Substitutions in a minibinder against a Luteitalea cupin

The surface covered on this cupin domain-containing protein from Luteitalea sp. is an exposed β-strand and the largely hydrophobic patch beside it, with arginines on the neighbouring loops. The binder was an 80-residue miniprotein. All structures and binding outcomes here were predicted by computation, not measured.

Target sequence: MTIIEPYRQFADARGRMLGVINQGQWEEINFVETAAGQVRGGHFHRETRELFLIISGDIRVRIARDGVESQHDFGPGSVFVIEPGEAHWFESLTPCTWINVLSKRIDQASPDIVPVSAAPAA

Starting binder: NDDDVFIRVSKERLDDPKVKARLIASRGGKTSIFDVYESEDGKEIHVKYEDDVDDLVLIFVAIAVNLFLRGGNKKIILEK

Computed backbone of the complex, before any changes:
């Protein structure tokens, strides 16, 4: 997993601007709303890279690959990339909204989604 | 996954050289098709659709055009 710094940001009395995405190849964008306590994911992708932008709420992300596990807490404005082969779980600690973009669209006839049997221990 | 997504916009592949791309947008179980064309002078991108869709879906389609097709300095025109 790679945490992304905004490629451009500035702030003044009017507010702020964050440049989030200026590179990569993308085929799908999703706007997601998730209630507190819900968990999404439980899978990895063989070929698909995902970029996440957290808009509101606090989310706990667990990653597992090749027997290596990690956990990360993200709030609003956080940007991160889930690479192919990284099993991932997203737990909403509060009500959350986010945008994700996918390098390959999810084909409903043959989805690039490989389920895993259990979340890493907390 | 599709059941838990509020708005989804995805790019379809087409075997039609006149259509630059086809975008499929969904919200609340309703799916709408958007066909993307580039103007002859290359300065405009036209997104044609037939269904009635709300403004939030149109905003995400416009974002998708820029993100997927790298529209750059081009005007994006959404039209029925």

At the outset, binder residues 6 to 11 formed a strand that paired with the backbone of target Glu27, Ile29 and Phe31. The binder's helix laid Phe60, Leu67 and Phe68 over the patch formed by target Ile21, Trp26, Ile29, Phe31, Ile99 and Val101. Each mutant was made from the working design, the best so far, and compared with it. Substituted residues always belong to the binder.

Val5→Ala changed a loop residue just before the strand, which rested against target Asn30. Taken alone, this mutant was predicted to bind more tightly, and it became the working design. Alanine kept the contact. A methyl group may be enough beside this polar residue, though the contacts do not explain the gain.

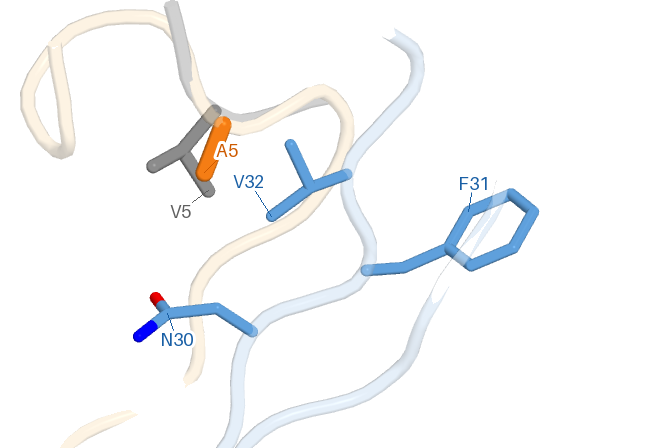
Val5→Ala near target Asn30, Phe31 and Val32, with the old side chain in gray, the new one in orange and target residues in blue. Each close-up shows one of several predicted models, with close polar atoms joined by dashes; only those that persist from model to model count as bonds in the text.

Asp2→Phe and Arg70→Lys came together, both in loops. Asp2 grazed target Arg40, and Arg70 hydrogen-bonded to the backbone of target Gly24. The computed verdict was a large loss. The mutant could not be placed reliably on the target, so there were no new contacts to read, and the two substitutions could not be separated.

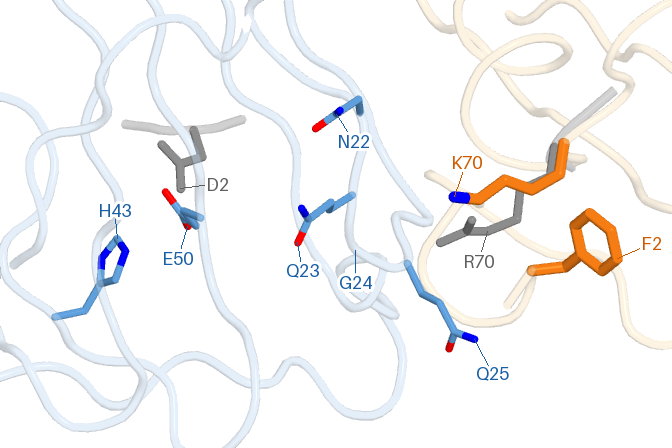
Asp2→Phe and Arg70→Lys, laid onto the earlier design's pose, with target Gln23, Gly24, Gln25 and His43.

Ile7→Pro altered a strand residue that touched target Phe31 and hydrogen-bonded to it, backbone to backbone. This form was predicted to perform far worse than the working design, and no dependable complex emerged. Proline has no amide hydrogen to donate and fits poorly in a strand, so it probably broke the pairing.

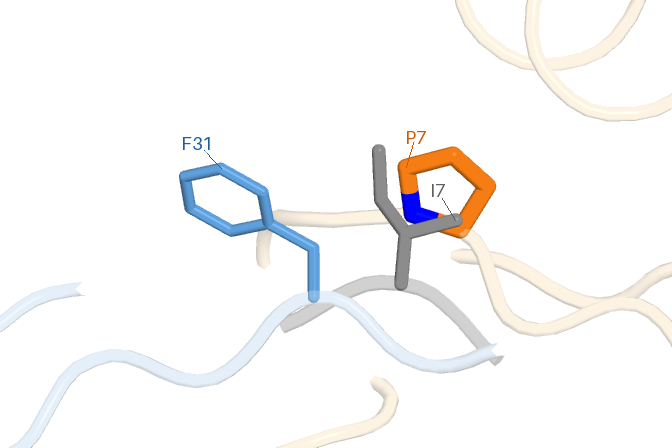
Ile7→Pro beside target Phe31.

Phe6→Val was combined with Phe68→Leu. Phe6 paired with the backbone of target Phe31 and lay against Phe31 and Glu33, while Phe68, on the helix, covered target Trp26 through Ile29. Modelled binding was greatly diminished. Val6 kept the old contacts, but both Leu68 and binder Val9 lost side-chain contact with target Ile29. That suggested looser packing between helix and strand, without settling which substitution caused it.

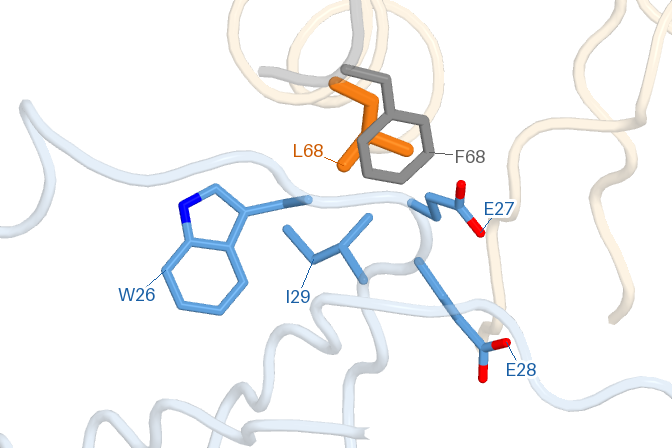
Phe68→Leu with target Trp26, Glu27, Glu28 and Ile29.

Phe6→Val was then paired with Ser10→Val, at a strand position touching target Glu28 and Arg105. With these in place, the target was predicted to be engaged better, and both were carried forward. The valines kept their predecessors' partners, although binder Arg70 lost its hydrogen bond to target Gly24. Valine favors β-structure and may have steadied the strand, but neither substitution can take the credit alone.

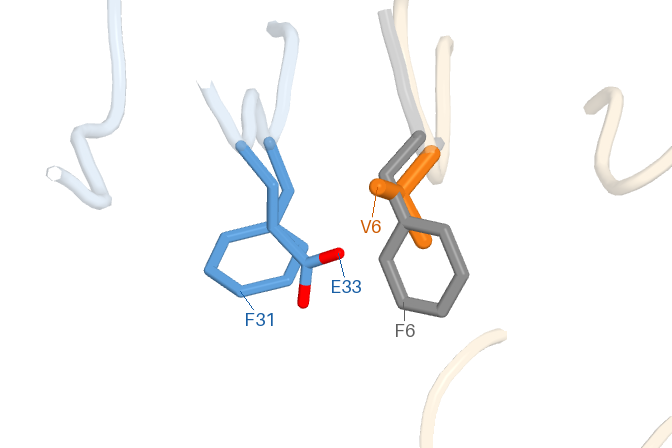
Phe6→Val with target Phe31 and Glu33.

Phe68→Leu by itself replaced the ring lying across target Trp26 through Ile29. Expected affinity declined steeply from the working design. Leucine reached the same residues and binder Phe60 picked up target Asn30, but binder Val9 again lost its packing against target Ile29. The broad aromatic ring probably fills this space in a way the smaller leucine cannot.

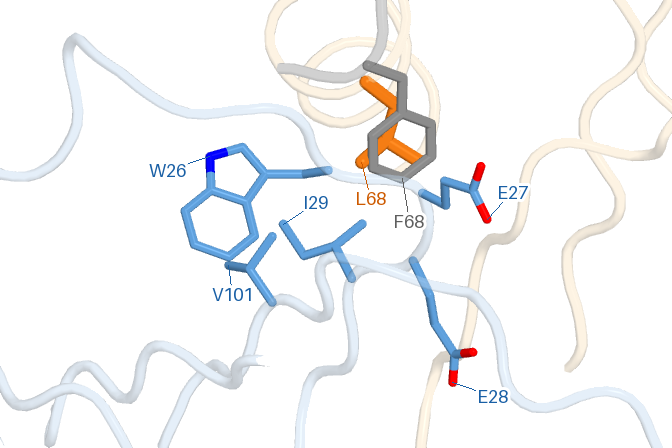
Phe68→Leu with target Trp26 through Ile29 and Val101.

Arg8→His changed a strand residue that formed a salt bridge with target Glu28, lay against Asn30 and hydrogen-bonded to the backbone of Ile106. On its own, it was predicted to bind far less tightly. Histidine hydrogen-bonded to Glu28 and Asn30, but the salt bridge and the link to Ile106 were gone. Being shorter and mostly uncharged, it presumably could supply neither.

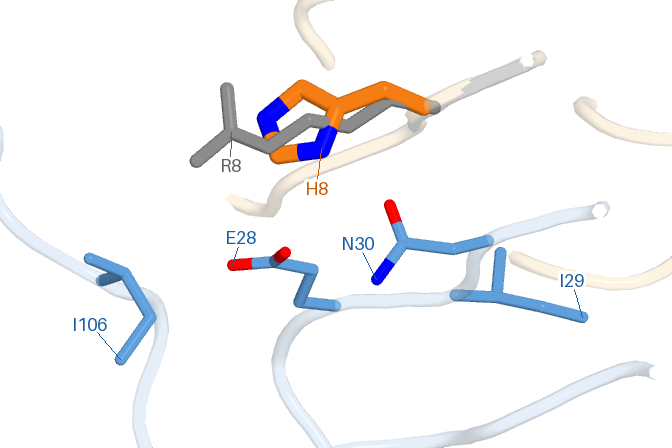
Arg8→His with target Glu28, Asn30 and Ile106.

Ile7→Leu was tried with Phe68→Leu, changing both a backbone partner of target Phe31 and the ring next to target Trp26. The prediction came back as a heavy loss, with no trustworthy binding arrangement. Leucine favors strands less than isoleucine does, but Leu68 had already been costly alone, so little could be concluded about Leu7.

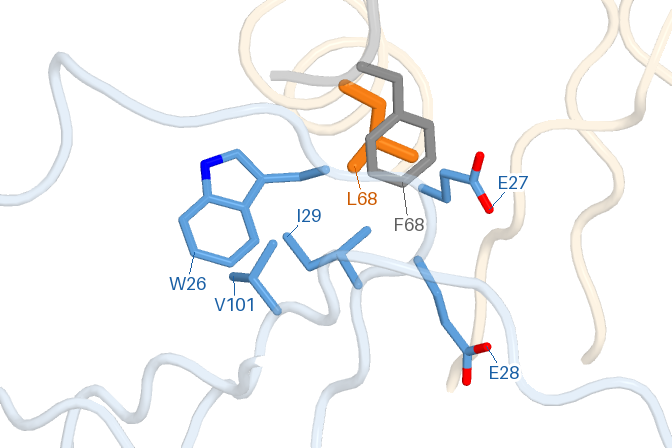
Phe68→Leu near target Trp26, Glu28, Ile29 and Val101.

Arg13→Gln accompanied Leu67→Ala. Arg13, in a loop, only brushed target Arg105, whereas Leu67, on the helix, sat against target Ile21 and Trp26. This form performed far worse in the modelling and found no convincing position on the target. Stripping hydrophobic bulk from position 67 seemed the likelier cause, although it was not isolated.

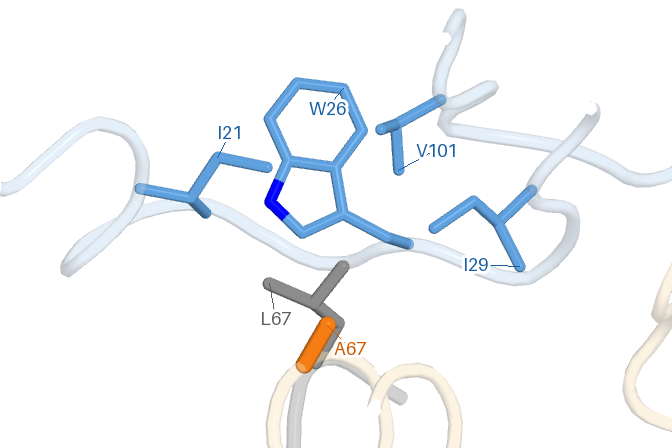
Leu67→Ala with target Ile21, Trp26, Ile29 and Val101.

Leu67→Phe put a ring at that same contact with target Ile21 and Trp26. Predicted binding was sharply reduced. Phenylalanine kept both partners and also reached target Ile29 and Val101, while binder Arg70 lost a contact with target Gln25. Touching more residues did not help, perhaps because the rigid ring fitted the patch less well than leucine.

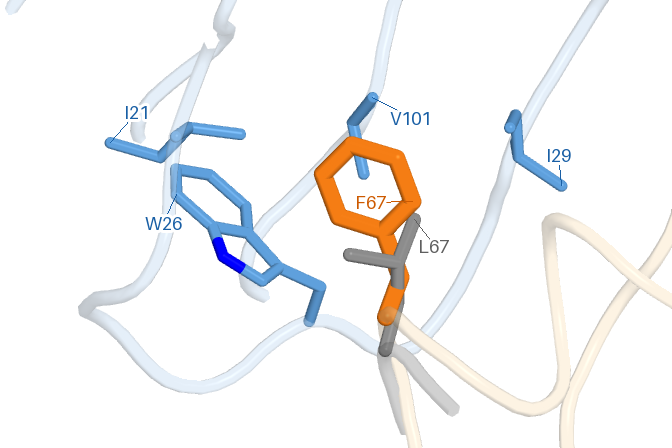
Leu67→Phe with target Ile21, Trp26, Ile29 and Val101.

Asp2→Asn removed a charge from a residue with no consistent target partner at this stage. With it in place, the target was engaged about as well as before in the prediction, and the working design stayed. Asn2 hydrogen-bonded to target Glu28 and Asn30, and binder Arg70 let go of target Gln25. Bonds made by a presumably mobile tail may be worth little.

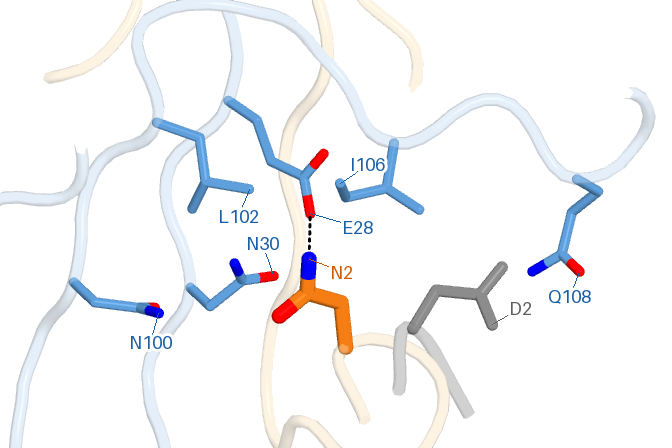
Asp2→Asn with target Glu28, Asn30, Ile106 and Gln108.

Ile7→Val and Phe68→Leu together shortened the residue paired with target Phe31 and the one spanning target Trp26 through Ile29. Computed affinity declined, though less steeply than with Leu68 alone. Val7 kept the backbone bond, Leu68 no longer reached target Ile29, binder Leu56 gained target Phe31, and binder Arg70 lost target Gln25. The missing ring was again the likely liability.

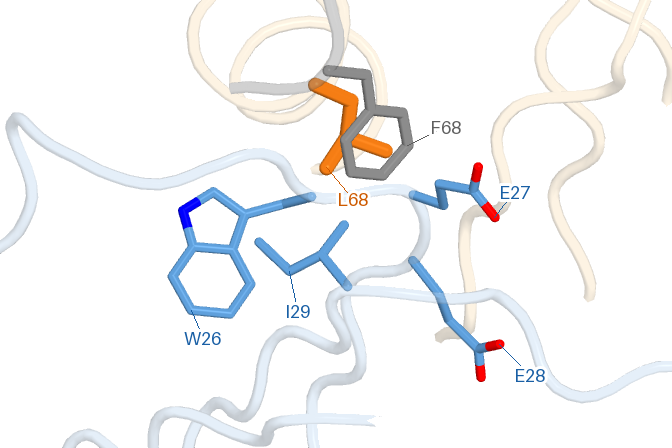
Phe68→Leu beside target Trp26 through Ile29.

Leu67→Arg introduced a charge where leucine met target Ile21 and Trp26. This single mutant was expected to bind far more weakly, and no reliable complex was obtained. Burying a guanidinium group in a hydrophobic patch is probably too costly. With the alanine and phenylalanine mutants, this suggested a site particular about both size and character.

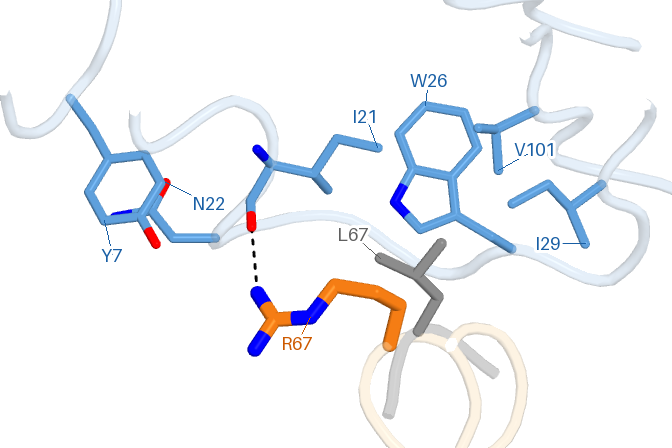
Leu67→Arg with target Ile21, Trp26, Ile29 and Val101.

Ile7→Val alone trimmed a methyl group from the backbone partner of target Phe31. The computed verdict was a gain, and Val7 joined the working design. The backbone bond persisted, and binder Arg70 lost its contact with target Gln25. Valine retains the β-branching that suits a strand, but the contacts do not show why it was preferred to isoleucine.

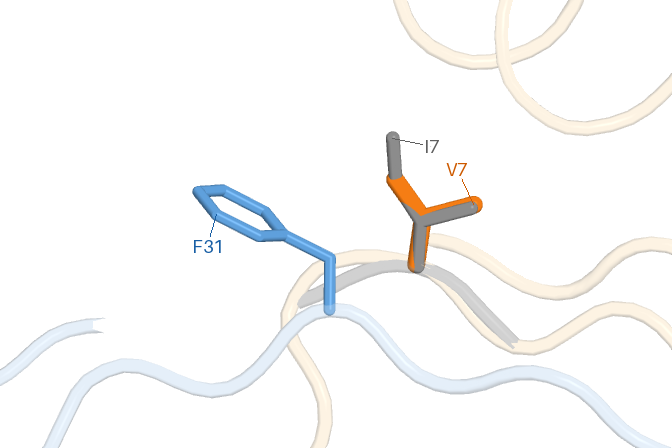
Ile7→Val beside target Phe31.

Asn1→Asp and Asp2→Glu made the tail more acidic. In the working design Asn1 skimmed target His43, and Asp2 hydrogen-bonded to target Gln108. This form was predicted to perform on a par with it and was not kept. Asp1 now lay faintly against target Arg40 and Gly41, and Glu2 against His43. Such shifting partners again suggested a loosely held tail.

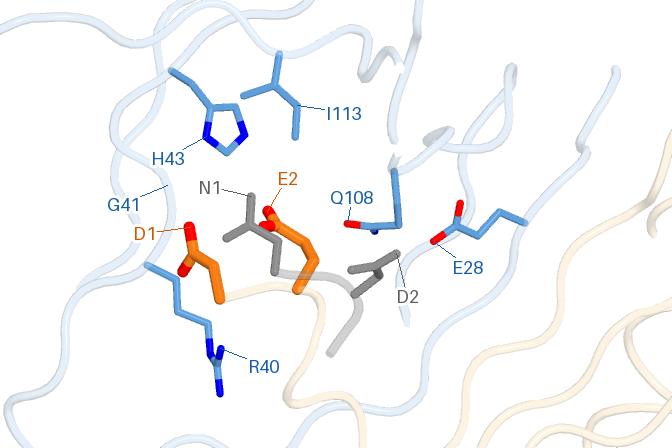
Asn1→Asp and Asp2→Glu with target Arg40, Gly41, His43 and Gln108.

Val7→Thr and Arg8→Leu changed adjacent strand residues, the first paired with target Phe31 and the second engaging target Glu28, Asn30 and Ile106. Modelled binding fell drastically, and the binder's placement was uncertain. Leucine can offer neither a salt bridge nor a side-chain hydrogen bond, which may be explanation enough, though threonine could have contributed.

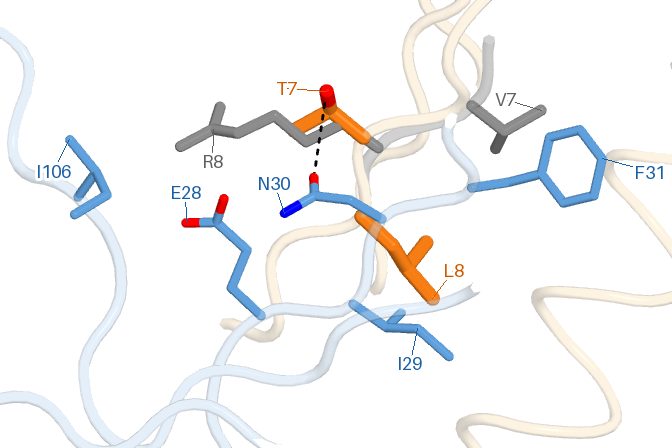
Val7→Thr and Arg8→Leu with target Glu28, Asn30, Phe31 and Ile106.

Arg8→Gln put a neutral amide in place of the salt bridge to target Glu28 and the bond to the Ile106 backbone. The target was predicted to be engaged less well, and Arg8 stayed. Glutamine lay against Glu28 and Asn30 and hydrogen-bonded to both, but did not reach Ile106. It cost less than histidine had, yet arginine's charge and length apparently mattered.

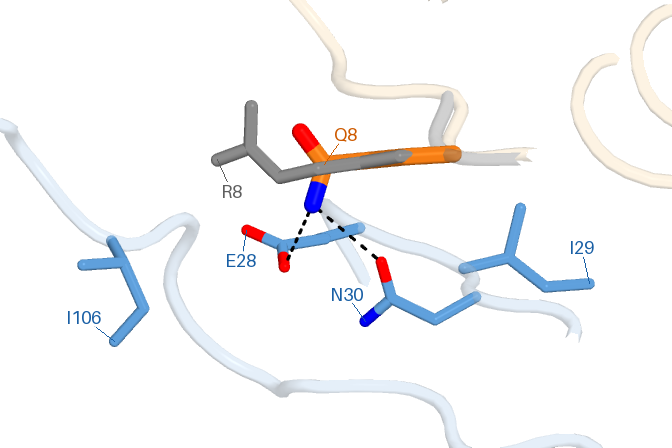
Arg8→Gln with target Glu28, Asn30 and Ile106.

Lys11→Leu was combined with Arg70→Lys. Lys11 lay against target Glu27, paired with its backbone and made a backbone hydrogen bond to target Arg105, while Arg70 now only grazed target Gly24. Predicted affinity improved, and both were kept. Leu11 preserved the lysine's contacts, so these did not require a charge, and Lys70 hydrogen-bonded to the Gly24 backbone. Either could account for the gain. Lys70's presence here also cast suspicion on Phe2 in their earlier pairing, albeit in a different background.

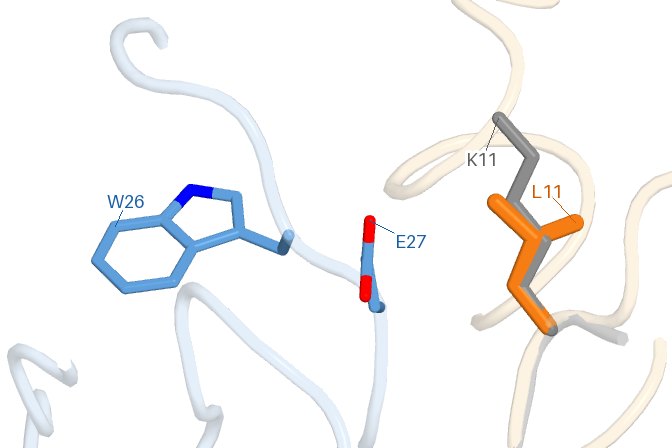
Lys11→Leu with target Trp26 and Glu27.

That mutant was the best overall, carrying Val5→Ala, Phe6→Val, Ile7→Val, Ser10→Val, Lys11→Leu and Arg70→Lys. It was predicted to bind far better than the starting design, with a confidently modelled interface.

Final binder: NDDDAVVRVVLERLDDPKVKARLIASRGGKTSIFDVYESEDGKEIHVKYEDDVDDLVLIFVAIAVNLFLKGGNKKIILEK

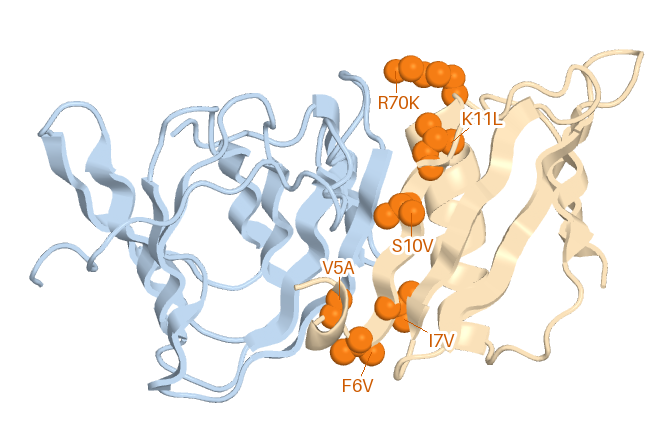
The final complex, with the target in pale blue, the binder in pale orange and side chains that differ from the start as orange spheres.

For this target, the predictions favor a binder strand that pairs with the backbone of target Glu27, Ile29 and Phe31. The preferred strand has valines at binder positions 6, 7, 9 and 10, alanine before it at 5 and leucine at 11, although 6, 10 and 11 changed only in pairs and 9 was never varied. Position 8 wants arginine, which can both bridge to target Glu28 and reach the Ile106 backbone. On the helix, the predictions favor leucine at 67 against target Ile21, Trp26 and Val101, and phenylalanine at 68 across target Trp26 through Ile29. Binder Phe60 against target Ile29, Phe31 and Ile99, and binder Asp4 salt-bridged to target Arg40, complete the interface but went untested, while lysine at 70 can bond to the target Gly24 backbone.

The predictions argue against proline in the strand, a shorter or neutral residue at 8, a ring or a charge at 67 (and probably alanine), and leucine at 68. Polar changes at the binder's first two positions made little computed difference.